Side-chain replacements in a nanobody designed against YoeB

The target was the bacterial endoribonuclease YoeB, modelled with this sequence: MENDQRVTLKVLDLVKETCQDPFKGKGKPEPLKYLDPNTWSRRLTQEHRIVYLVKDDEINFLQARYHY

The starting binder was a 126-residue nanobody: EVQLVESGGGVVQPGGSLRLSCAASGFTYDIGLMYWYRQAAGIERELIASIYADGSAFYVDSVKGRFTISRDNSENTMYLQMNSLRAEDTGLYYCARDLRVGGGPGGFRFTVRRYWGQGTLVTVSS

Co-folded model of the target and the binder:
Amino acid sequence: MENDQRVTLKVLDLVKETCQDPFKGKGKPEPLKYLDPNTWSRRLTQEHRIVYLVKDDEINFLQARYHY
Amino acid sequence: EVQLVESGGGVVQPGGSLRLSCAASGFTYDIGLMYWYRQAAGIERELIASIYADGSAFYVDSVKGRFTISRDNSENTMYLQMNSLRAEDTGLYYCARDLRVGGGPGGFRFTVRRYWGQGTLVTVSS
């Protein structure tokens, strides 16, 4: 709970970066080849990643546990 | 009900200036990220500038120093000031805005969807 503010700011920042360019930038975006070809991840913290599916006019952010 | 309407396009001589506007309506949630794209004939739309809610901006190299993106949050409006226009700036200019929309199954997922205006034509010709 007390980590929510710091993680929330990092998540928001990474979401904005992802929307601007889903394939480049912070967190070393990588495709998840064993899923579908449009699923990517970025590092949120040393222990957490966000996972997202890239479509034409939207990005679906699949849950990354941000409070393990 | 979410709408983006561009205005301000027109015909201008090389070296001239135009100011584009993008008015938004129908928003309920907004991640605060707005864009200008342009599309020349026969080419895919390209991002040219973006702006965050705090006013920080990004520009592609081809427009840096000539174009300025700005926003007025109280009017829900974004602007693109275009100076020193060149023939290669001719194209259809779109504004776009990202909204966070409700998620699918699972309750902890969310989607950011990009909404587009219809475009405003800019023609730079002598």

The site combined a target helix bearing V15, K16, C19 and Q20 with a target strand running from E58 to A64. The binder's CDR3 loop lay along that strand, with F110, V112 and R114 making backbone hydrogen bonds to target F61, I59 and the adjoining loop residue D57, respectively. CDR1 and CDR2 met the helix. Residues are numbered sequentially along each chain, without an antibody numbering scheme.

All structures and binding outcomes described here were computed predictions, and none was measured. Each round made one or more replacements in the best binder so far, called the parent, and compared the variant with it.

Round 1. Per the run, F58T + V112F appeared to compromise predicted binding, and the starting design remained the parent. Binder F58 in CDR2 had only grazed target Q20, whereas V112 in CDR3 had rested against target C19 and F61. The variant could not be placed reliably on the target. A phenyl ring may have been too bulky for the valine's space, but the effects of the two replacements could not be separated.

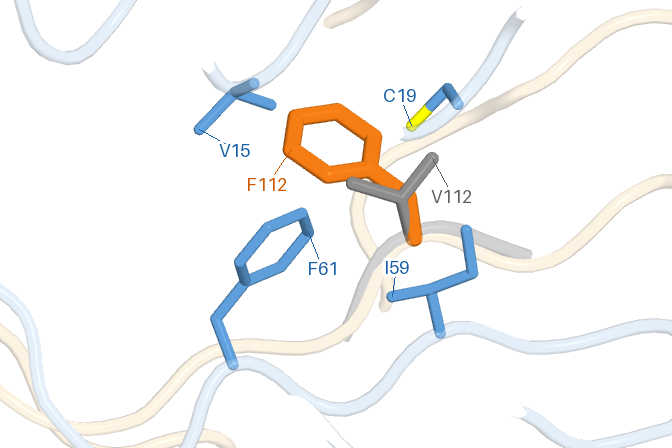
V112F, with the old side chain in gray, the new one in orange, and target V15, C19, I59 and F61 in blue. Throughout, dashed lines are the polar contacts of just the one model drawn; a bond that most other predictions lack is treated as absent in the text.

Round 2. In the F108Y + R109P variant, the predicted bond with the target was stronger than in the parent, and both CDR3 replacements were carried forward. Binder F108 had lain against target Q63, while Y108 spread across target F61, L62, Q63 and A64. Binder R109 had skimmed target F61 and L62, while P109 settled against the latter. Proline restricts the backbone and may have steadied the neighbouring ring, although neither replacement could be credited alone.

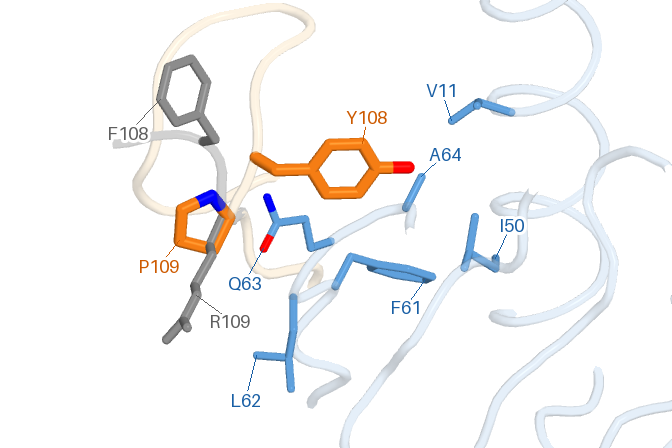
F108Y + R109P beside target I50, F61, L62, Q63 and A64.

Round 3. Against the target, the P109Y variant was predicted to perform worse than the parent, and it was set aside. Tyrosine still met target L62, and binder L33 gained contact with target C19, but binder Y108 lost its packing against target F61 and L62. This suggested that the proline mattered largely for how it positioned its neighbour.

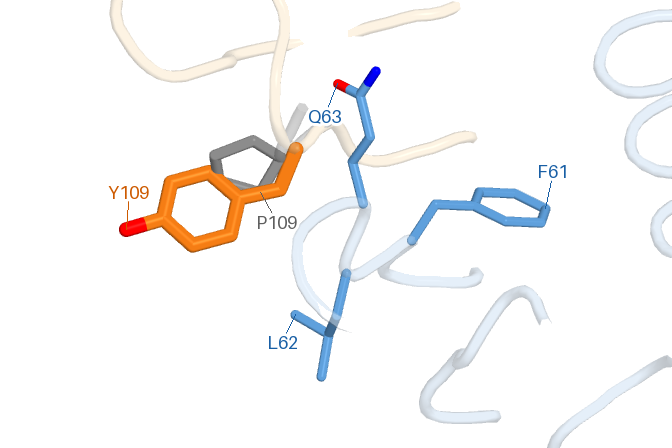
P109Y with target F61, L62 and Q63.

Round 4. There was reason to expect that T111G made binding much weaker, so the threonine stayed. This CDR3 residue had leaned on target E58 and formed a hydrogen bond with target N60. With glycine, no dependable binding arrangement emerged. Threonine suits an extended strand, whereas glycine is flexible and has no side chain, so the replacement probably cost both contacts and backbone order.

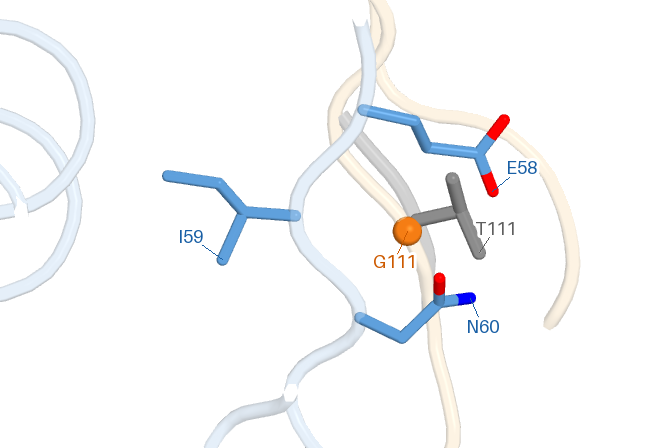
T111G opposite target E58, I59 and N60.

Round 5. In the predictions, S50V appeared to compromise binding, and it was not kept. Binder S50 in CDR2 had made a hydrogen bond to target Q20. Valine, which has no hydroxyl group, found no lasting contact, and binder Y52 also came away from target K16. A small polar side chain seemed the better partner for the glutamine's amide.

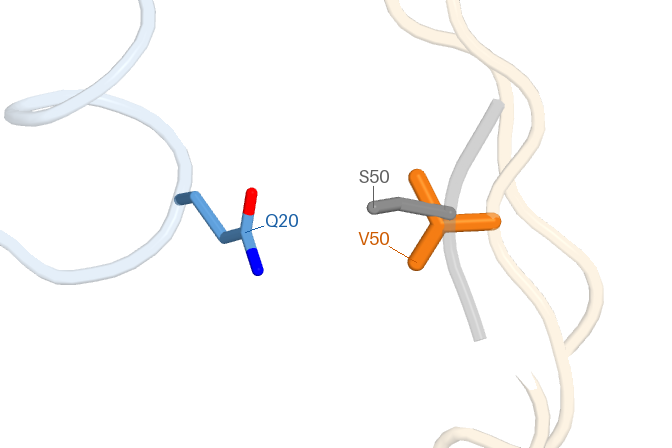
S50V near target Q20.

Round 6. In the F110Q variant, the modelled bond with the target was far weaker than in the parent, which was retained. Binder F110 in CDR3 had engaged target F61 through both side-chain packing and a backbone hydrogen bond. The glutamine variant had no well-defined position on the target. Its flexible, polar side chain was presumably a poor substitute for a flat, nonpolar ring against another phenylalanine.

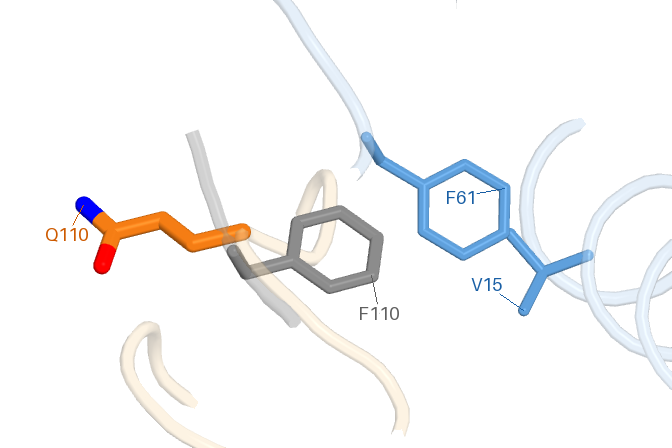
F110Q with target V15 and F61.

Round 7. Against the target, the V112Y + R114H variant performed far worse than the parent in the predictions, and it was discarded. Binder V112 had fitted against target C19 and F61, while binder R114 had hydrogen-bonded to the backbones of target C19 and D57. The variant gave no trustworthy complex. Tyrosine may have crowded the valine's space, histidine may have lacked arginine's reach, or both.

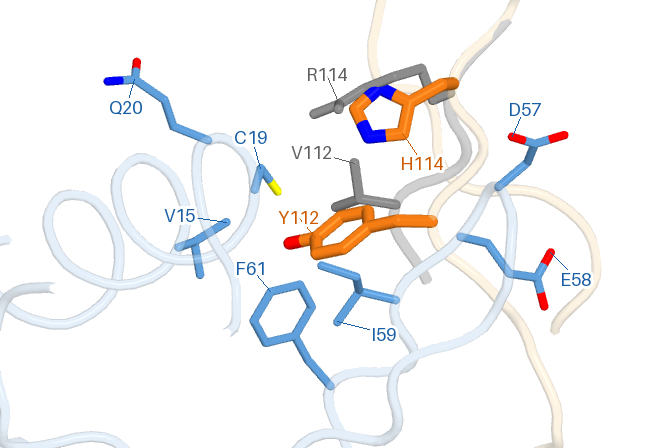
V112Y + R114H laid onto the earlier design's pose, with target C19, D57, I59 and F61.

Round 8. There was reason to expect that Y52R + F110L made binding weaker, and neither replacement was adopted. In CDR2, arginine exchanged the tyrosine's packing against target K16 for a salt bridge to target E17 and a hydrogen bond to target Q20. Binder L110 preserved the packing and backbone bond with target F61, but binder Y108 lost touch with target A64. New polar contacts were thus no guarantee of a better design.

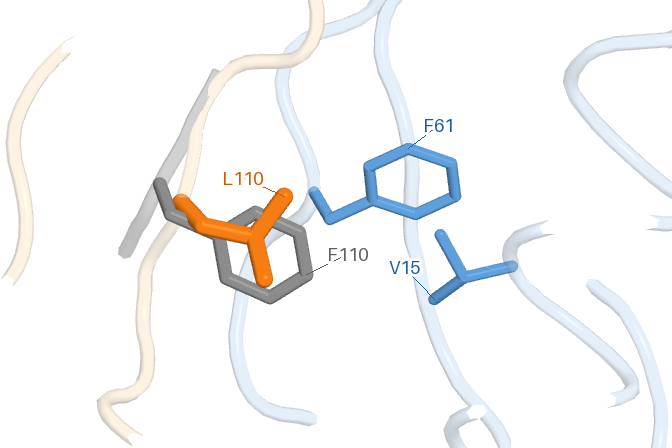
The F110L replacement from this pair, with target V15 and F61.

Round 9. Per the run, F110L alone appeared to compromise predicted binding, and the parent stood. Leucine again kept the contacts with target F61, and binder Y108 again lost target A64, showing that this loss did not require Y52R. Leucine seemed hydrophobic enough to preserve the strand pairing without fully reproducing the ring's fit. The separate effect of Y52R remained unknown.

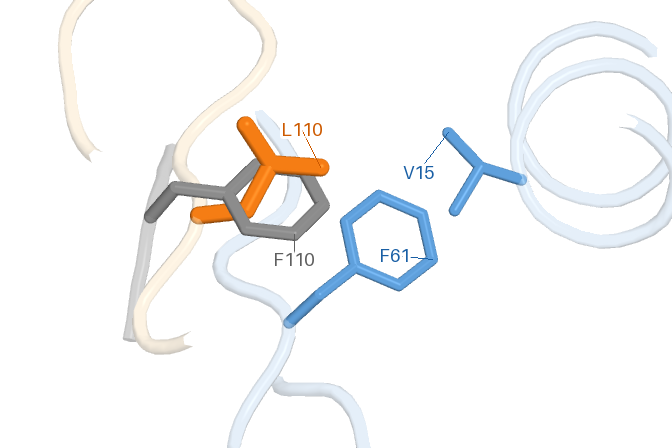
F110L alone beside target V15 and F61.

Round 10. In the R114I variant, the computed bond with the target was much weaker than in the parent, so arginine was retained. Binder R114 had linked CDR3 to the backbones of target C19 in the helix and target D57 in the loop. The variant could not be positioned with confidence. Isoleucine's short, branched side chain cannot donate hydrogen bonds, which probably left it unable to span these parts of the site.

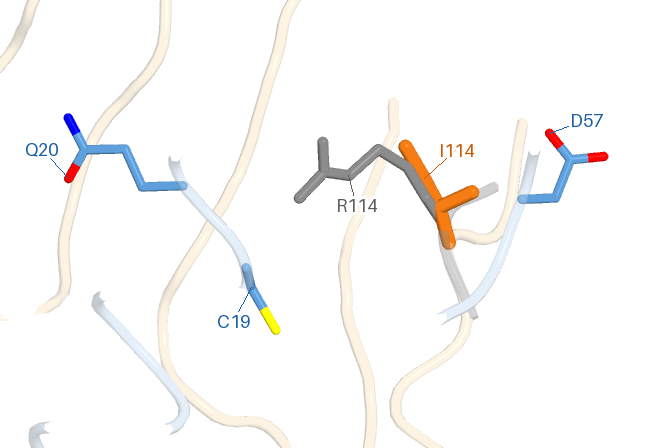
R114I with target C19, Q20 and D57.

Round 11. Against the target, the F110V variant was predicted to perform far worse than the parent, and it was dropped. Phenylalanine had rested on target F61, but valine yielded no reliable complex. Since leucine had at least preserved that contact, nonpolar character alone seemed insufficient. The side chain probably also needed enough length to reach the target surface.

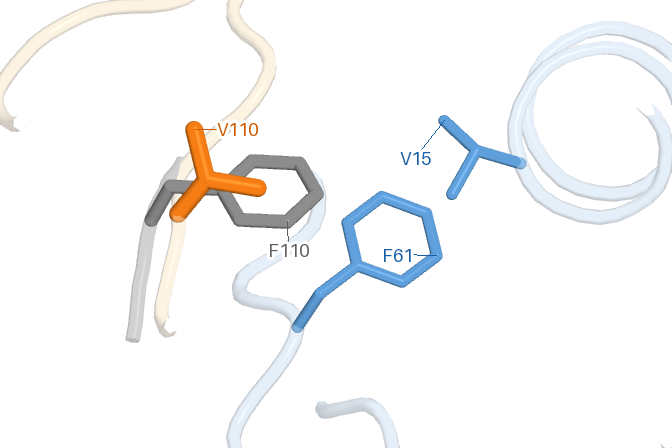
F110V next to target V15 and F61.

Round 12. There was reason to expect that S50L made binding weaker, so serine remained. Unlike the earlier valine, leucine did pack against target Q20, but it could not supply the serine's hydrogen bond. Together, the two results suggested that this binder position gained more from a polar interaction than from added nonpolar surface.

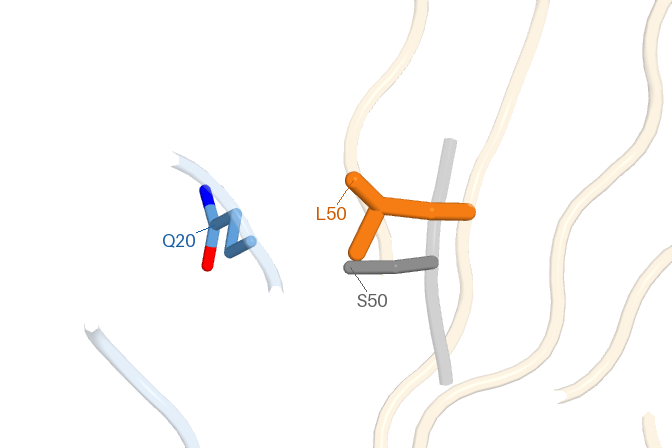
S50L beside target Q20.

Round 13. In the predictions, F58K appeared to boost binding, and the variant became the parent. Both the old and new CDR2 side chains merely brushed target Q20, although binder L33 in CDR1 now packed against that residue. The lysine's own contacts did not explain the gain. A small adjustment of the neighbouring loop against the helix was one possibility.

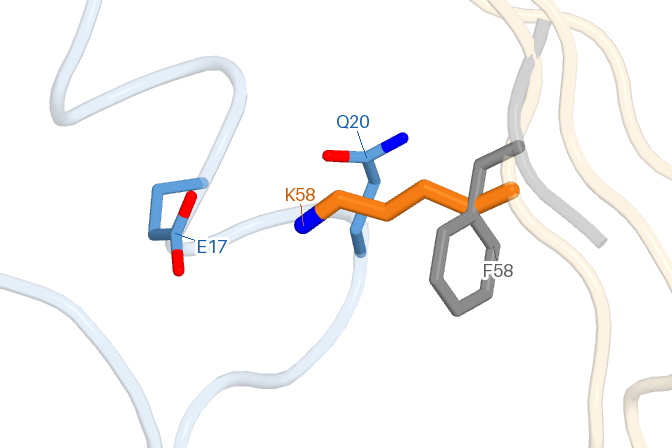
F58K with target E17 and Q20.

Round 14. In the F110Y + T111V variant, the predicted bond with the target was far weaker than in the parent, and the pair was rejected. No convincing bound arrangement was found. Tyrosine added a hydroxyl to the ring that had met target F61, while valine removed the hydroxyl from the residue that had hydrogen-bonded to target N60. Either an awkwardly buried polar group or a lost hydrogen bond could have been responsible, despite the similar shapes.

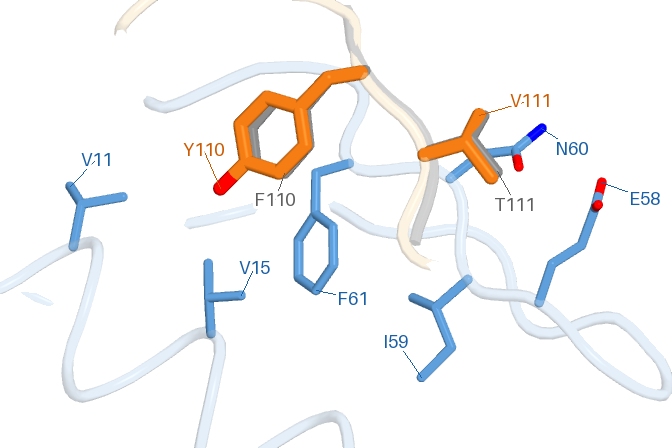
F110Y + T111V with target V15, E58, N60 and F61.

Round 15. Against the target, the Y108W variant performed better than the parent in the predictions, and it took the parent's place. Tryptophan kept the tyrosine's contacts with target F61, L62, Q63 and A64 and also reached target I50, a strand residue. Its larger ring system probably covered this mostly nonpolar patch more completely. As the only replacement in the round, it could be credited with the gain.

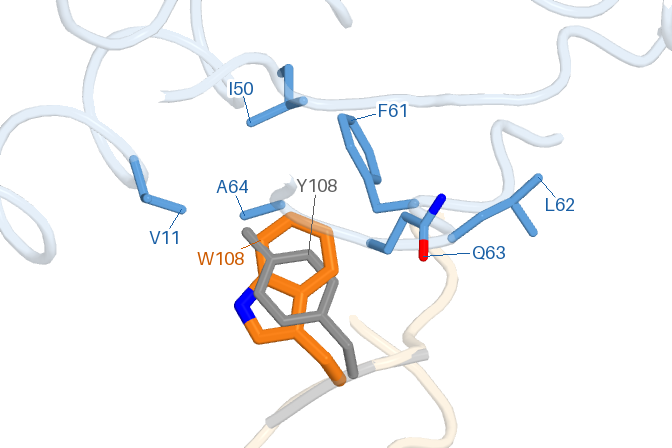
Y108W among target I50, F61, L62, Q63 and A64.

Round 16. There was reason to expect that F110R made binding much weaker, and it was not carried forward. In this parent, binder F110 lay against both target V15 and F61. The arginine variant had no reliable placement. Its charged group would probably have had to shed water against a nonpolar surface, with little to offset that cost.

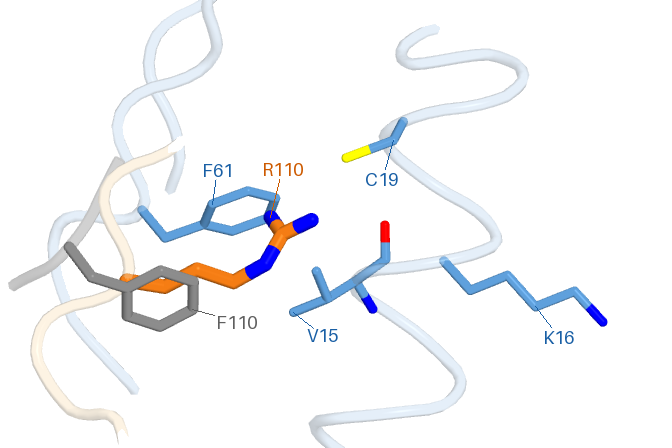
F110R laid onto the earlier design's pose, with target V15, K16, C19 and F61.

Round 17. Per the run, P109V appeared to compromise modelled binding, so proline was kept. Where proline had sat against target L62, valine made only glancing contact with target F61 and L62. Binder W108 also lost its packing against target I50, F61 and L62. As with P109Y, removing the proline disturbed the adjacent ring, supporting the inference that it shaped this part of CDR3.

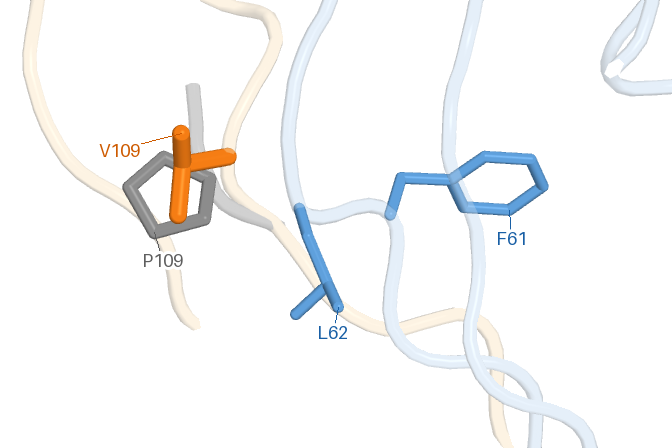
P109V near target F61 and L62.

Round 18. In the L33S variant, the computed bond with the target was weaker than in the parent, which stayed unchanged. Binder L33 in CDR1 had rested on target K16 and Q20, whereas serine held no consistent contact. Binder Y52 shifted from target K16 to Q20, and target C19 lost both its packing with binder I31 and its hydrogen bond from binder R114. The leucine's bulk apparently helped seat all three loops on the helix.

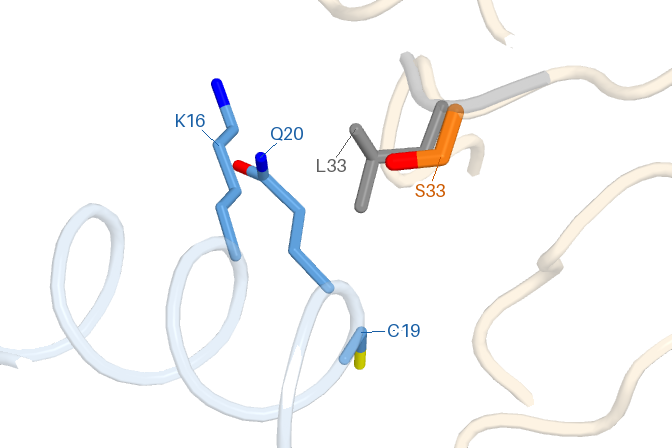
L33S with target K16, C19 and Q20.

Round 19. Against the target, the S56Q + V112M variant was predicted to perform worse than the parent, and it was set aside. Binder S56 in CDR2 had grazed target K16, and glutamine found no stable partner. Methionine kept the valine's contacts and added target V15. Elsewhere, binder Y52 gained packing and a hydrogen bond with target Q20, while binder I31 lost target C19. The longer methionine may have nudged the binder along the helix, but the contacts did not settle which replacement was responsible.

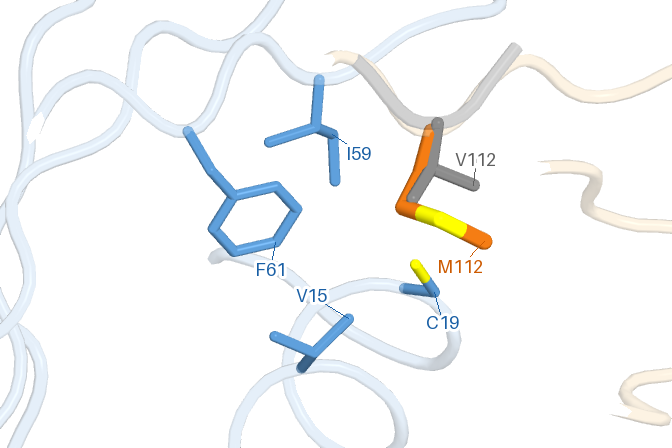
V112M beside target V15, C19, I59 and F61.

The best design overall came from round 15 and differed from the start by F58K + F108W + R109P. It was predicted to bind far better than the starting nanobody, although confidence in its modelled interface was only moderate.

Its sequence was: EVQLVESGGGVVQPGGSLRLSCAASGFTYDIGLMYWYRQAAGIERELIASIYADGSAKYVDSVKGRFTISRDNSENTMYLQMNSLRAEDTGLYYCARDLRVGGGPGGWPFTVRRYWGQGTLVTVSS

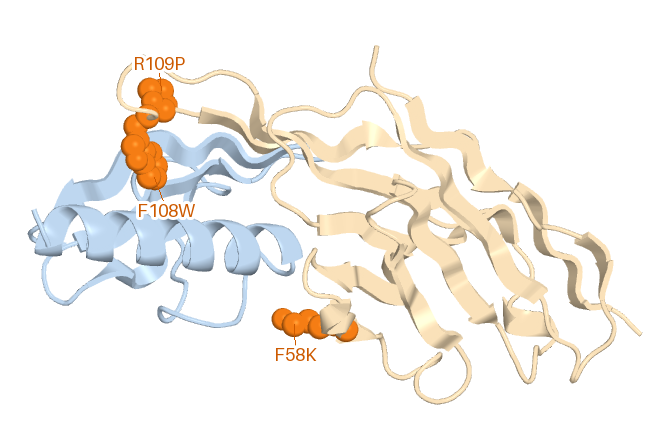
The whole final complex, with the target in pale blue, the binder in pale orange, and the side chains that differ from the start as orange spheres.

Against YoeB, the predictions favored a binder whose CDR3 paired with the target strand and covered the nonpolar surface beside it. This called for a large aromatic residue at binder position 108, best served by tryptophan, followed by proline at 109 and phenylalanine at 110 against target V15 and F61. Binder T111 supplied a hydrogen bond to target N60, compact V112 fitted against target C19 and F61, and the long R114 reached the backbone of target C19. The salt bridge from binder R113 to target E58 and the hydrogen bond from framework W116 to target D57 were also present, though neither residue was varied. Along the target helix, the favored binder had leucine at 33 and a small hydroxyl-bearing residue at 50, with I31 and Y52 adding packing. Lysine was preferred to phenylalanine at binder position 58, for unclear reasons.

The single replacements that the predictions most disfavored were glutamine, valine or arginine at binder position 110, glycine at 111 and isoleucine at 114. Leucine at 110, loss of the proline at 109, serine at 33 and nonpolar residues at 50 carried smaller but clear penalties. Every variant with a larger residue at 112 also fared worse, although each carried a second replacement that may have contributed.